Side-chain replacements in a minibinder against an arthropod mitochondrial-like thioredoxin

Target sequence: SYTLKFIYSWCGPCKILEPRLETIIGSKNDKVHLAKVDIDANAELAMQYNVSEAVPHVIAYKNGQKESSFIGVQDQDQIESFVNKLIGS

Starting 90-residue binder: PSMSLEELKRMLRELAANPEYPEFTPELAEAIIRKVEKYGLSPDMVALMVYAYVNGGMSEEEFRRMLEALAKSGDPNAPPVIFVIRRKPR

Modelled complex:
Amino acid sequence: SYTLKFIYSWCGPCKILEPRLETIIGSKNDKVHLAKVDIDANAELAMQYNVSEAVPHVIAYKNGQKESSFIGVQDQDQIESFVNKLIGS
Amino acid sequence: PSMSLEELKRMLRELAANPEYPEFTPELAEAIIRKVEKYGLSPDMVALMVYAYVNGGMSEEEFRRMLEALAKSGDPNAPPVIFVIRRKPR
């Protein structure tokens, strides 16, 4: 029961998006943090976020509240704008 | 789809009882619940933080730092958090 779910769970768009997120967020001098949630390991979270249609799903929280989100791959300019709005000013 | 506080408590207690996650103890679950209640933290955000932690998407140090930052909601020095919900291939 521990093998077939993971074999079916690859996410090509996640492989494209995550390095871009890591690079952009890493450049912000710890003014924003990145947390990665693997929903294949948790059935309740997978149900809540509809894994088959909603990954990668990027959700930003500021001041304890959901600020913004997007689904799917974004280019570097779009991610930079998304992150800068959270940090800035 | 907002998670209620009662749904969060059930989830944390069930996770603490799950032998696949021995680092997530009942003591930790109750400590998190106390912070959620004391500071009015978003159950959705806390669930995402916990799942990031137990799945290796966040270190213990980062997790504790982020819980402290969330407990100071409204603090202008508290940094925002971006969650990426993903499928991790093996």

The site on the thioredoxin comprises strand residues 33–38 and 57–62 and nearby helices and loops. Binder residues 81–86 form a strand that hydrogen-bonds to both target segments, while the binder's third helix lies against target L45, Y49 and Y61. All structures and changes in binding described here are computed, and none is measured. Replacements always refer to the binder, and each variant is made from, and compared with, the best design so far.

1. I82L/R87Y is predicted to destabilize the complex greatly. Leucine keeps the backbone hydrogen bonds of position 82 but loses target I25 and V32, suggesting that side-chain shape matters in this hydrophobic pocket. Tyrosine at 87 gives up a salt bridge to target D40 and rests against target I39, A41 and V51. Either change could be responsible.

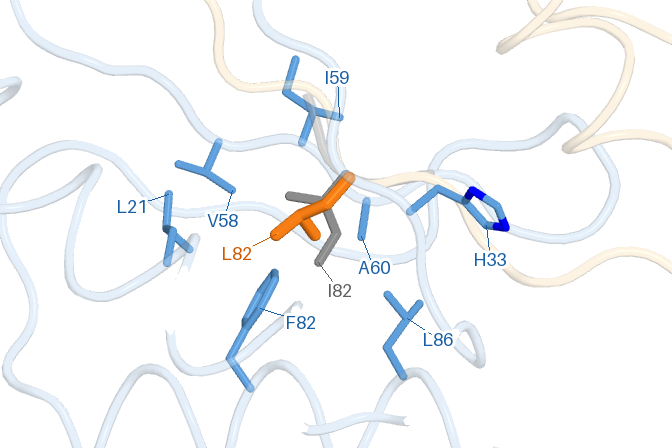
I82L near target V58, A60, F82 and L86, with the old side chain gray, the new one orange and target residues blue. The close-ups each come from a single predicted structure, whose polar contacts are dashed; the text follows the consensus of the predictions, so the two can differ.

2. I82D/V84F/I85V is computed to be highly unfavorable. No reliable pose emerges, so its contacts are unknown. Aspartate would bring charge into the hydrophobic pocket around position 82, phenylalanine may crowd target L21 and L34, and valine shortens a side chain that reached target I39 and Y49.

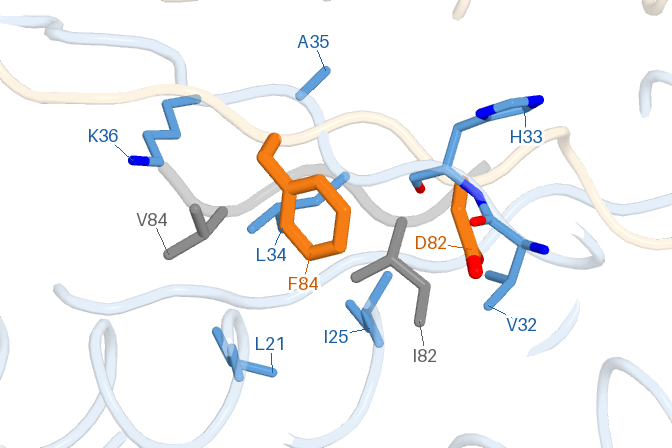
I82D and V84F laid onto the earlier design's pose, near target L21, I25, V32 and L34.

3. N55T/D75H/V81I outperforms the starting design in silico and becomes the best design so far. Isoleucine at 81 keeps the backbone hydrogen bond to target Y61 and adds packing against target H33 and A35. Histidine at 75 settles against target N63, which aspartate only grazed. Threonine at 55 loses a hydrogen bond to the backbone of target D38. The added packing plausibly outweighs that loss, and all three replacements are carried forward.

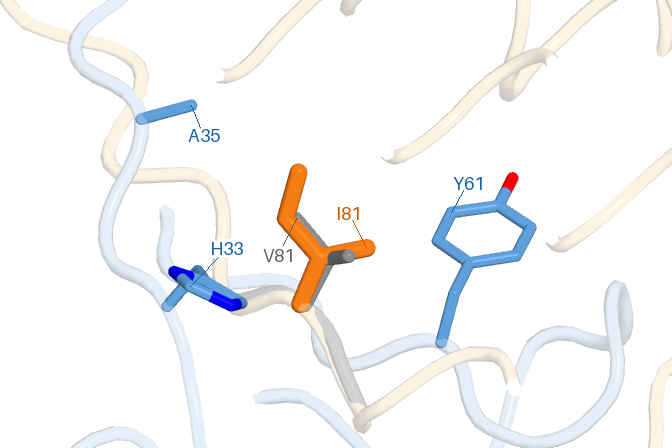
V81I with target H33, A35 and Y61.

4. With Y51Q/A52V/R87Y, predicted affinity decreases sharply. Glutamine at 51 loses tyrosine's hydrogen bond to target N42 and most of its packing, and position 87 again loses its salt bridge to target D40. The pose shifts, leaving valine at 52 against target I39. The helix may have no room for the branched side chain in its former position.

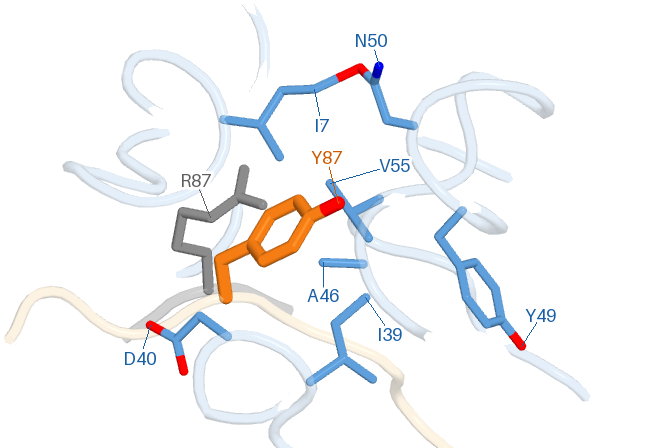
R87Y with target I39, D40 and V55.

5. L48K/A52H/R90L underperforms by a wide margin in silico. Lysine at 48 leaves the hydrophobic surface of target V37 and Y49 and forms a salt bridge with target E53 in a shifted pose. Histidine at 52 meets target I39, while position 90 has no lasting contact before or after. The new charge pair apparently cannot repay the disturbed helix packing.

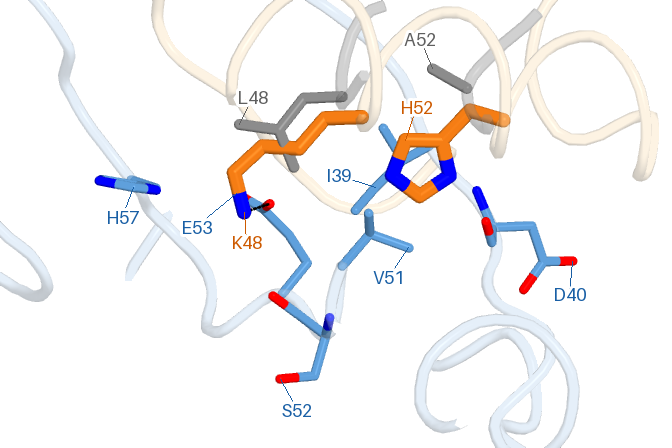
L48K and A52H near target I39, S52 and E53, with the old binder laid onto the new pose.

6. R10W/V84W is computed to be strongly unfavorable. Position 10 loses its salt bridge to target E44. Tryptophan at 84 keeps the backbone hydrogen bonds but trades target L34 and V58 for C14, L17 and E18, and binder R86 stops packing against target E18. The large ring may fit poorly, although the lost charge pair could also contribute.

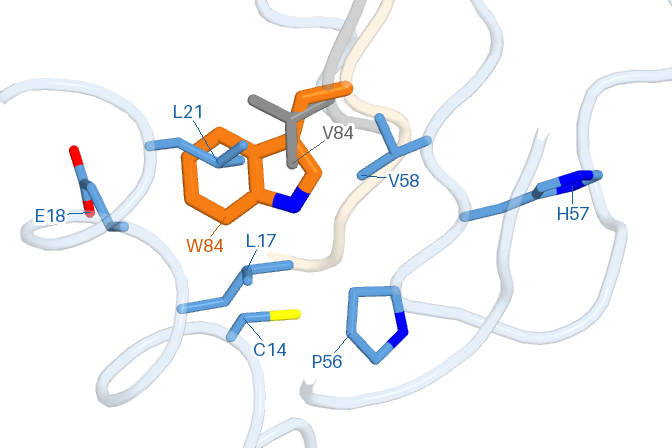
V84W with target C14, L17, E18 and L21.

7. Predicted affinity decreases steeply for M3Y/D44W. Tyrosine at 3 gains contact with target Q48, and tryptophan at 44 exchanges aspartate's hydrogen bond to that residue for packing against target L45, Q48 and Y49. These contacts do not readily explain so large a drop.

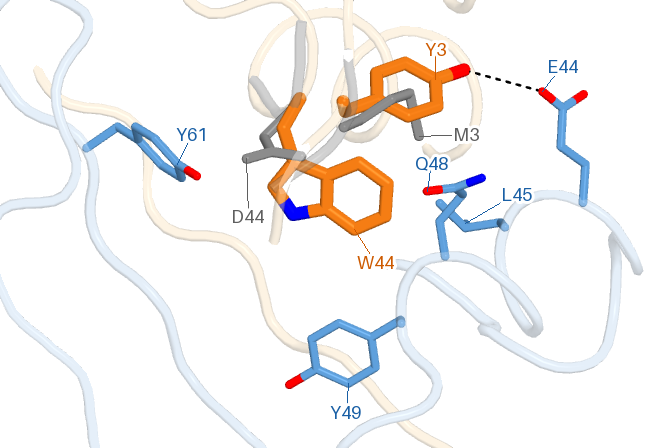
D44W and M3Y with target L45, Q48 and Y49.

8. M45T/I82A/R87V is predicted to destabilize the complex severely. Alanine at 82 retains the backbone hydrogen bonds but loses all packing in the pocket of target I25, V32, A60, F82 and L86, a likely source of the penalty. Threonine at 45 no longer reaches target G64, and valine at 87 cannot pair with target D40.

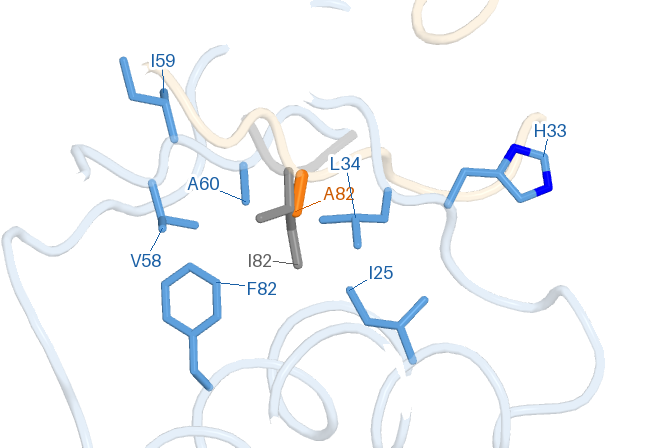
I82A with target I25, A60 and F82.

9. G74Y/I81D underperforms in silico. Tyrosine at 74 gains contact with target G64, but aspartate at 81 loses the packing against target H33 and A35, and the pose shifts. This is consistent with a preference for a nonpolar side chain at 81.

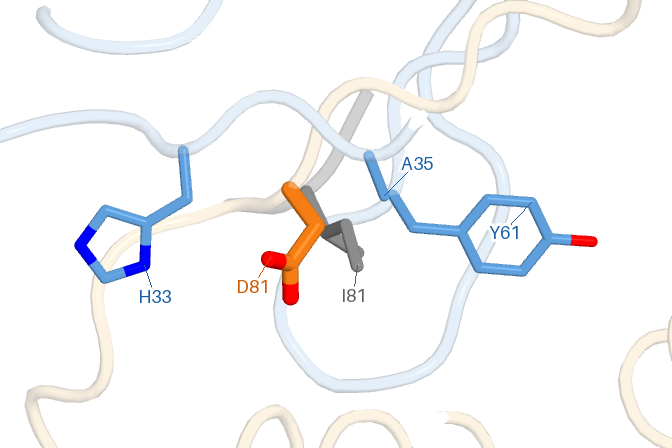
I81D with target H33, A35 and Y61.

10. M45R/F83Y/R86M is computed to be very unfavorable, and the model cannot place the binder with confidence. Arginine introduces charge where methionine lay against target Y61 and G64, and tyrosine adds a hydroxyl to a ring that sat against target A35, V37 and Y61. Methionine at 86 cannot keep the salt bridge to target E18. Their separate effects are unresolved.

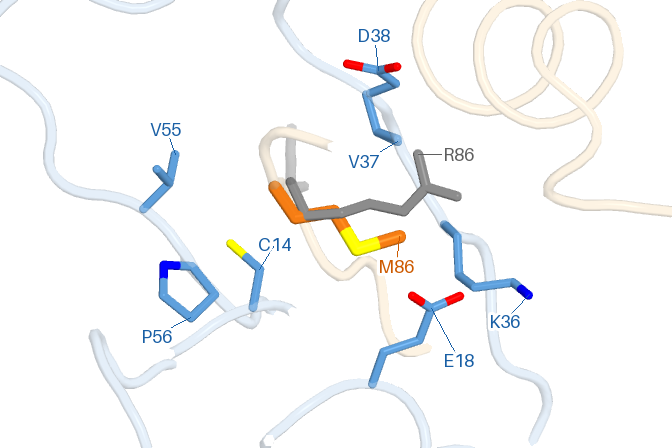
R86M with target C14, E18 and K36.

11. With L48A/I85V/R87E, predicted affinity decreases greatly. Both shortened side chains lose target Y49, valine at 85 also loses its packing against target H57 and I59, and the pose shifts. Glutamate at 87 reverses the charge that paired with target D40. Reduced hydrophobic burial and charge repulsion may both contribute.

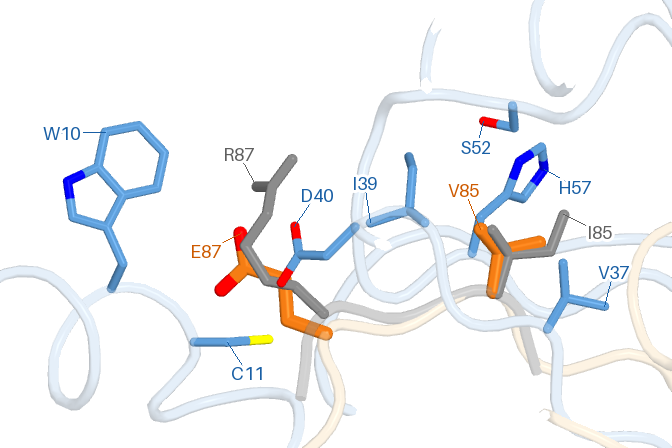
R87E and I85V with target C11, I39, D40 and H57.

12. R10K/T55N/R86A is predicted to destabilize the complex. Asparagine at 55 restores the hydrogen bond to target D38, but lysine at 10 does not hold arginine's salt bridge to target E44, and alanine at 86 loses the one to target E18. These losses seem to outweigh a new pairing of binder R90 with target D40.

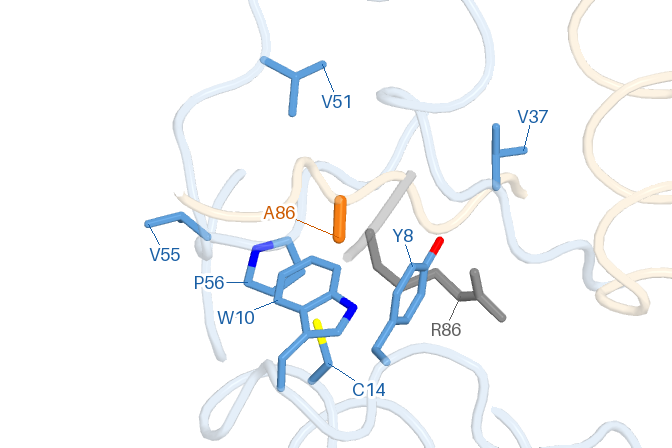
R86A with target Y8, W10 and C14.

13. Predicted affinity increases with Y51L/P76E. Leucine at 51 gives up the hydrogen bond to target N42 but still packs against that residue and target L45, and it adds target V37 and I39. An aliphatic side chain probably suits this largely nonpolar patch. Glutamate at 76 only brushes target N63, though its contribution is not isolated. Binder R87 also gains a hydrogen bond to the backbone of target A46. This variant becomes the best design so far.

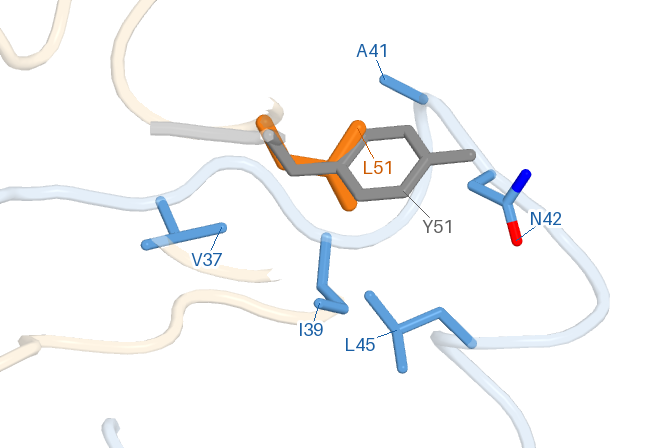
Y51L with target V37, I39, N42 and L45.

14. Y21F/I85A is computed to be unfavorable. Position 21 is only marginally in contact with either ring. Alanine at 85 keeps the backbone hydrogen bond to target H57 but loses its packing against target I39, Y49, H57 and I59, which is the likelier cause.

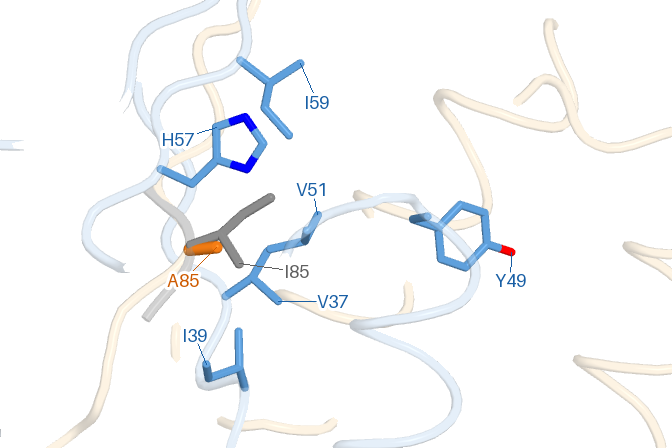
I85A with target I39, Y49, H57 and I59.

15. D44N/L51A/F83A underperforms in silico. Position 44 stays at the edge of the interface. Alanine at 51 scarcely reaches target V37 and L45, and alanine at 83 loses the ring's contacts with target A35, V37 and Y61. Together they probably leave the surface around target V37 underpacked.

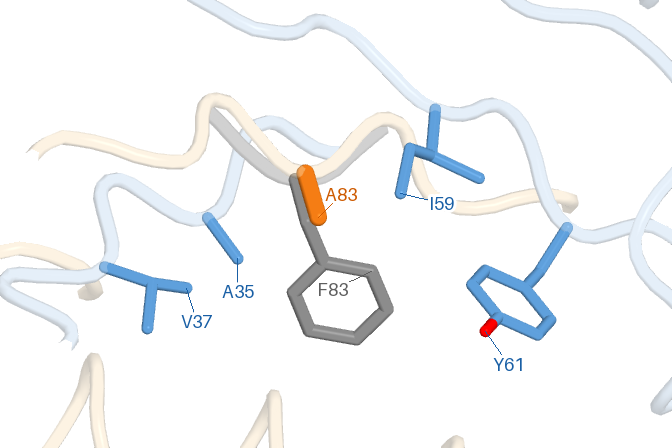
F83A with target A35, V37 and Y61.

16. H75N/I85G is predicted to destabilize the complex substantially. Asparagine at 75 loosens the contact with target N63. Glycine at 85, like alanine, keeps only the backbone hydrogen bond, and its flexibility may additionally weaken the strand.

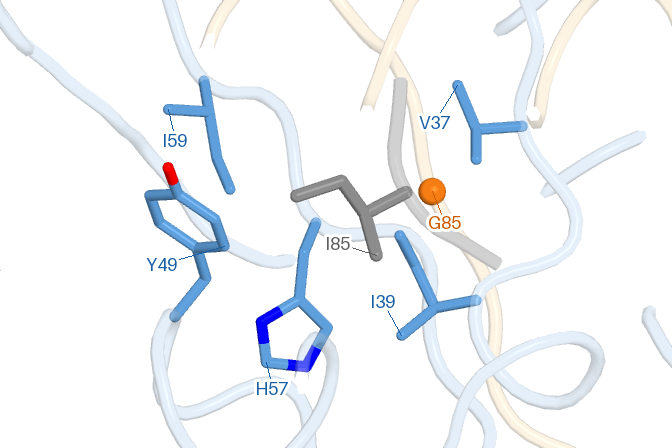
I85G with target I39, Y49, H57 and I59.

17. For A52Y/N77Q, predicted affinity decreases sharply. Position 77 hardly contacts target N63 in either form. Tyrosine at 52 presses against target A35 and K36, which alanine only skimmed, while binder G57 loses its backbone hydrogen bond to target K36 and binder T55 slips off target D38. The ring likely wedges the helix away from the target strand.

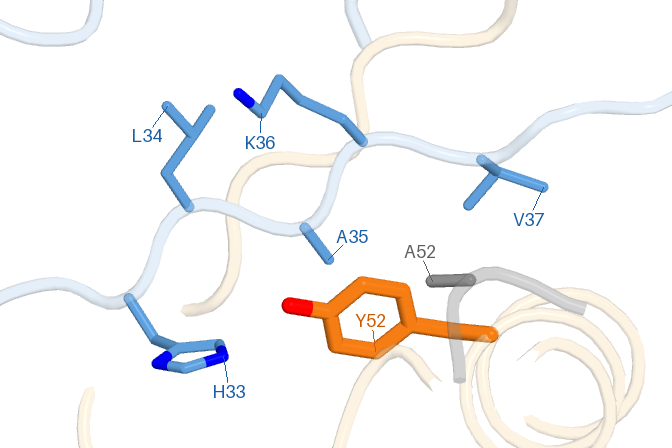
A52Y with target A35, K36 and V37.

18. A52E/I81S/F83V is computed to be highly unfavorable and yields no dependable pose. Glutamate would place charge in the narrow space beside target A35, while serine and valine would remove much of the nonpolar cover over that same residue and its neighbors.

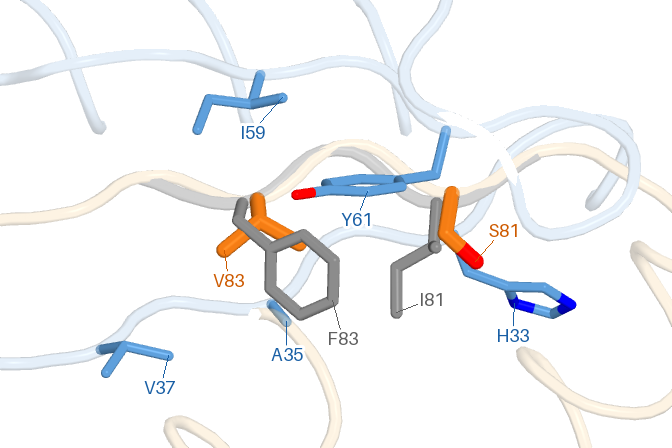
F83V and I81S with target H33, A35, V37 and Y61.

The best design overall is variant 13, which carries Y51L/N55T/D75H/P76E/V81I. Its interface is modelled with confidence, and its predicted affinity is far higher than that of the starting design.

Final sequence: PSMSLEELKRMLRELAANPEYPEFTPELAEAIIRKVEKYGLSPDMVALMVLAYVTGGMSEEEFRRMLEALAKSGHENAPPIIFVIRRKPR

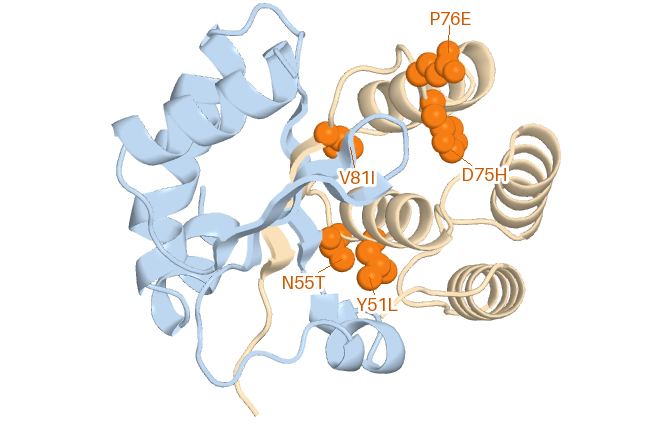
The final complex, with the target pale blue, the binder pale orange and side chains that differ from the start as orange spheres.

Against this target, the predictions favor a binder strand that pairs with both target segments and carries well-fitted hydrophobic side chains. Binder I82 fills the pocket of target I25, V32, A60, F82 and L86, with a compact valine at 84. On the opposite face, binder I81, F83 and I85 cover target H33, A35, V37, I39 and Y49. The binder helix adds nonpolar packing through M45, L48 and L51, with alanine at 52, where every larger residue tried belongs to a much poorer variant. Arginine is favored at binder 86, near target E18 and D38, and at 87, although the final model shows the latter bonding to the backbone of target A46 instead of pairing with D40.

The predictions disfavor shortening these hydrophobic side chains or giving them charge, placing aromatic rings at 52 or 84, and removing the arginines. Retained backbone hydrogen bonds and added peripheral contacts generally do not offset lost core packing. Because every variant combines replacements, these preferences for individual positions remain inferences.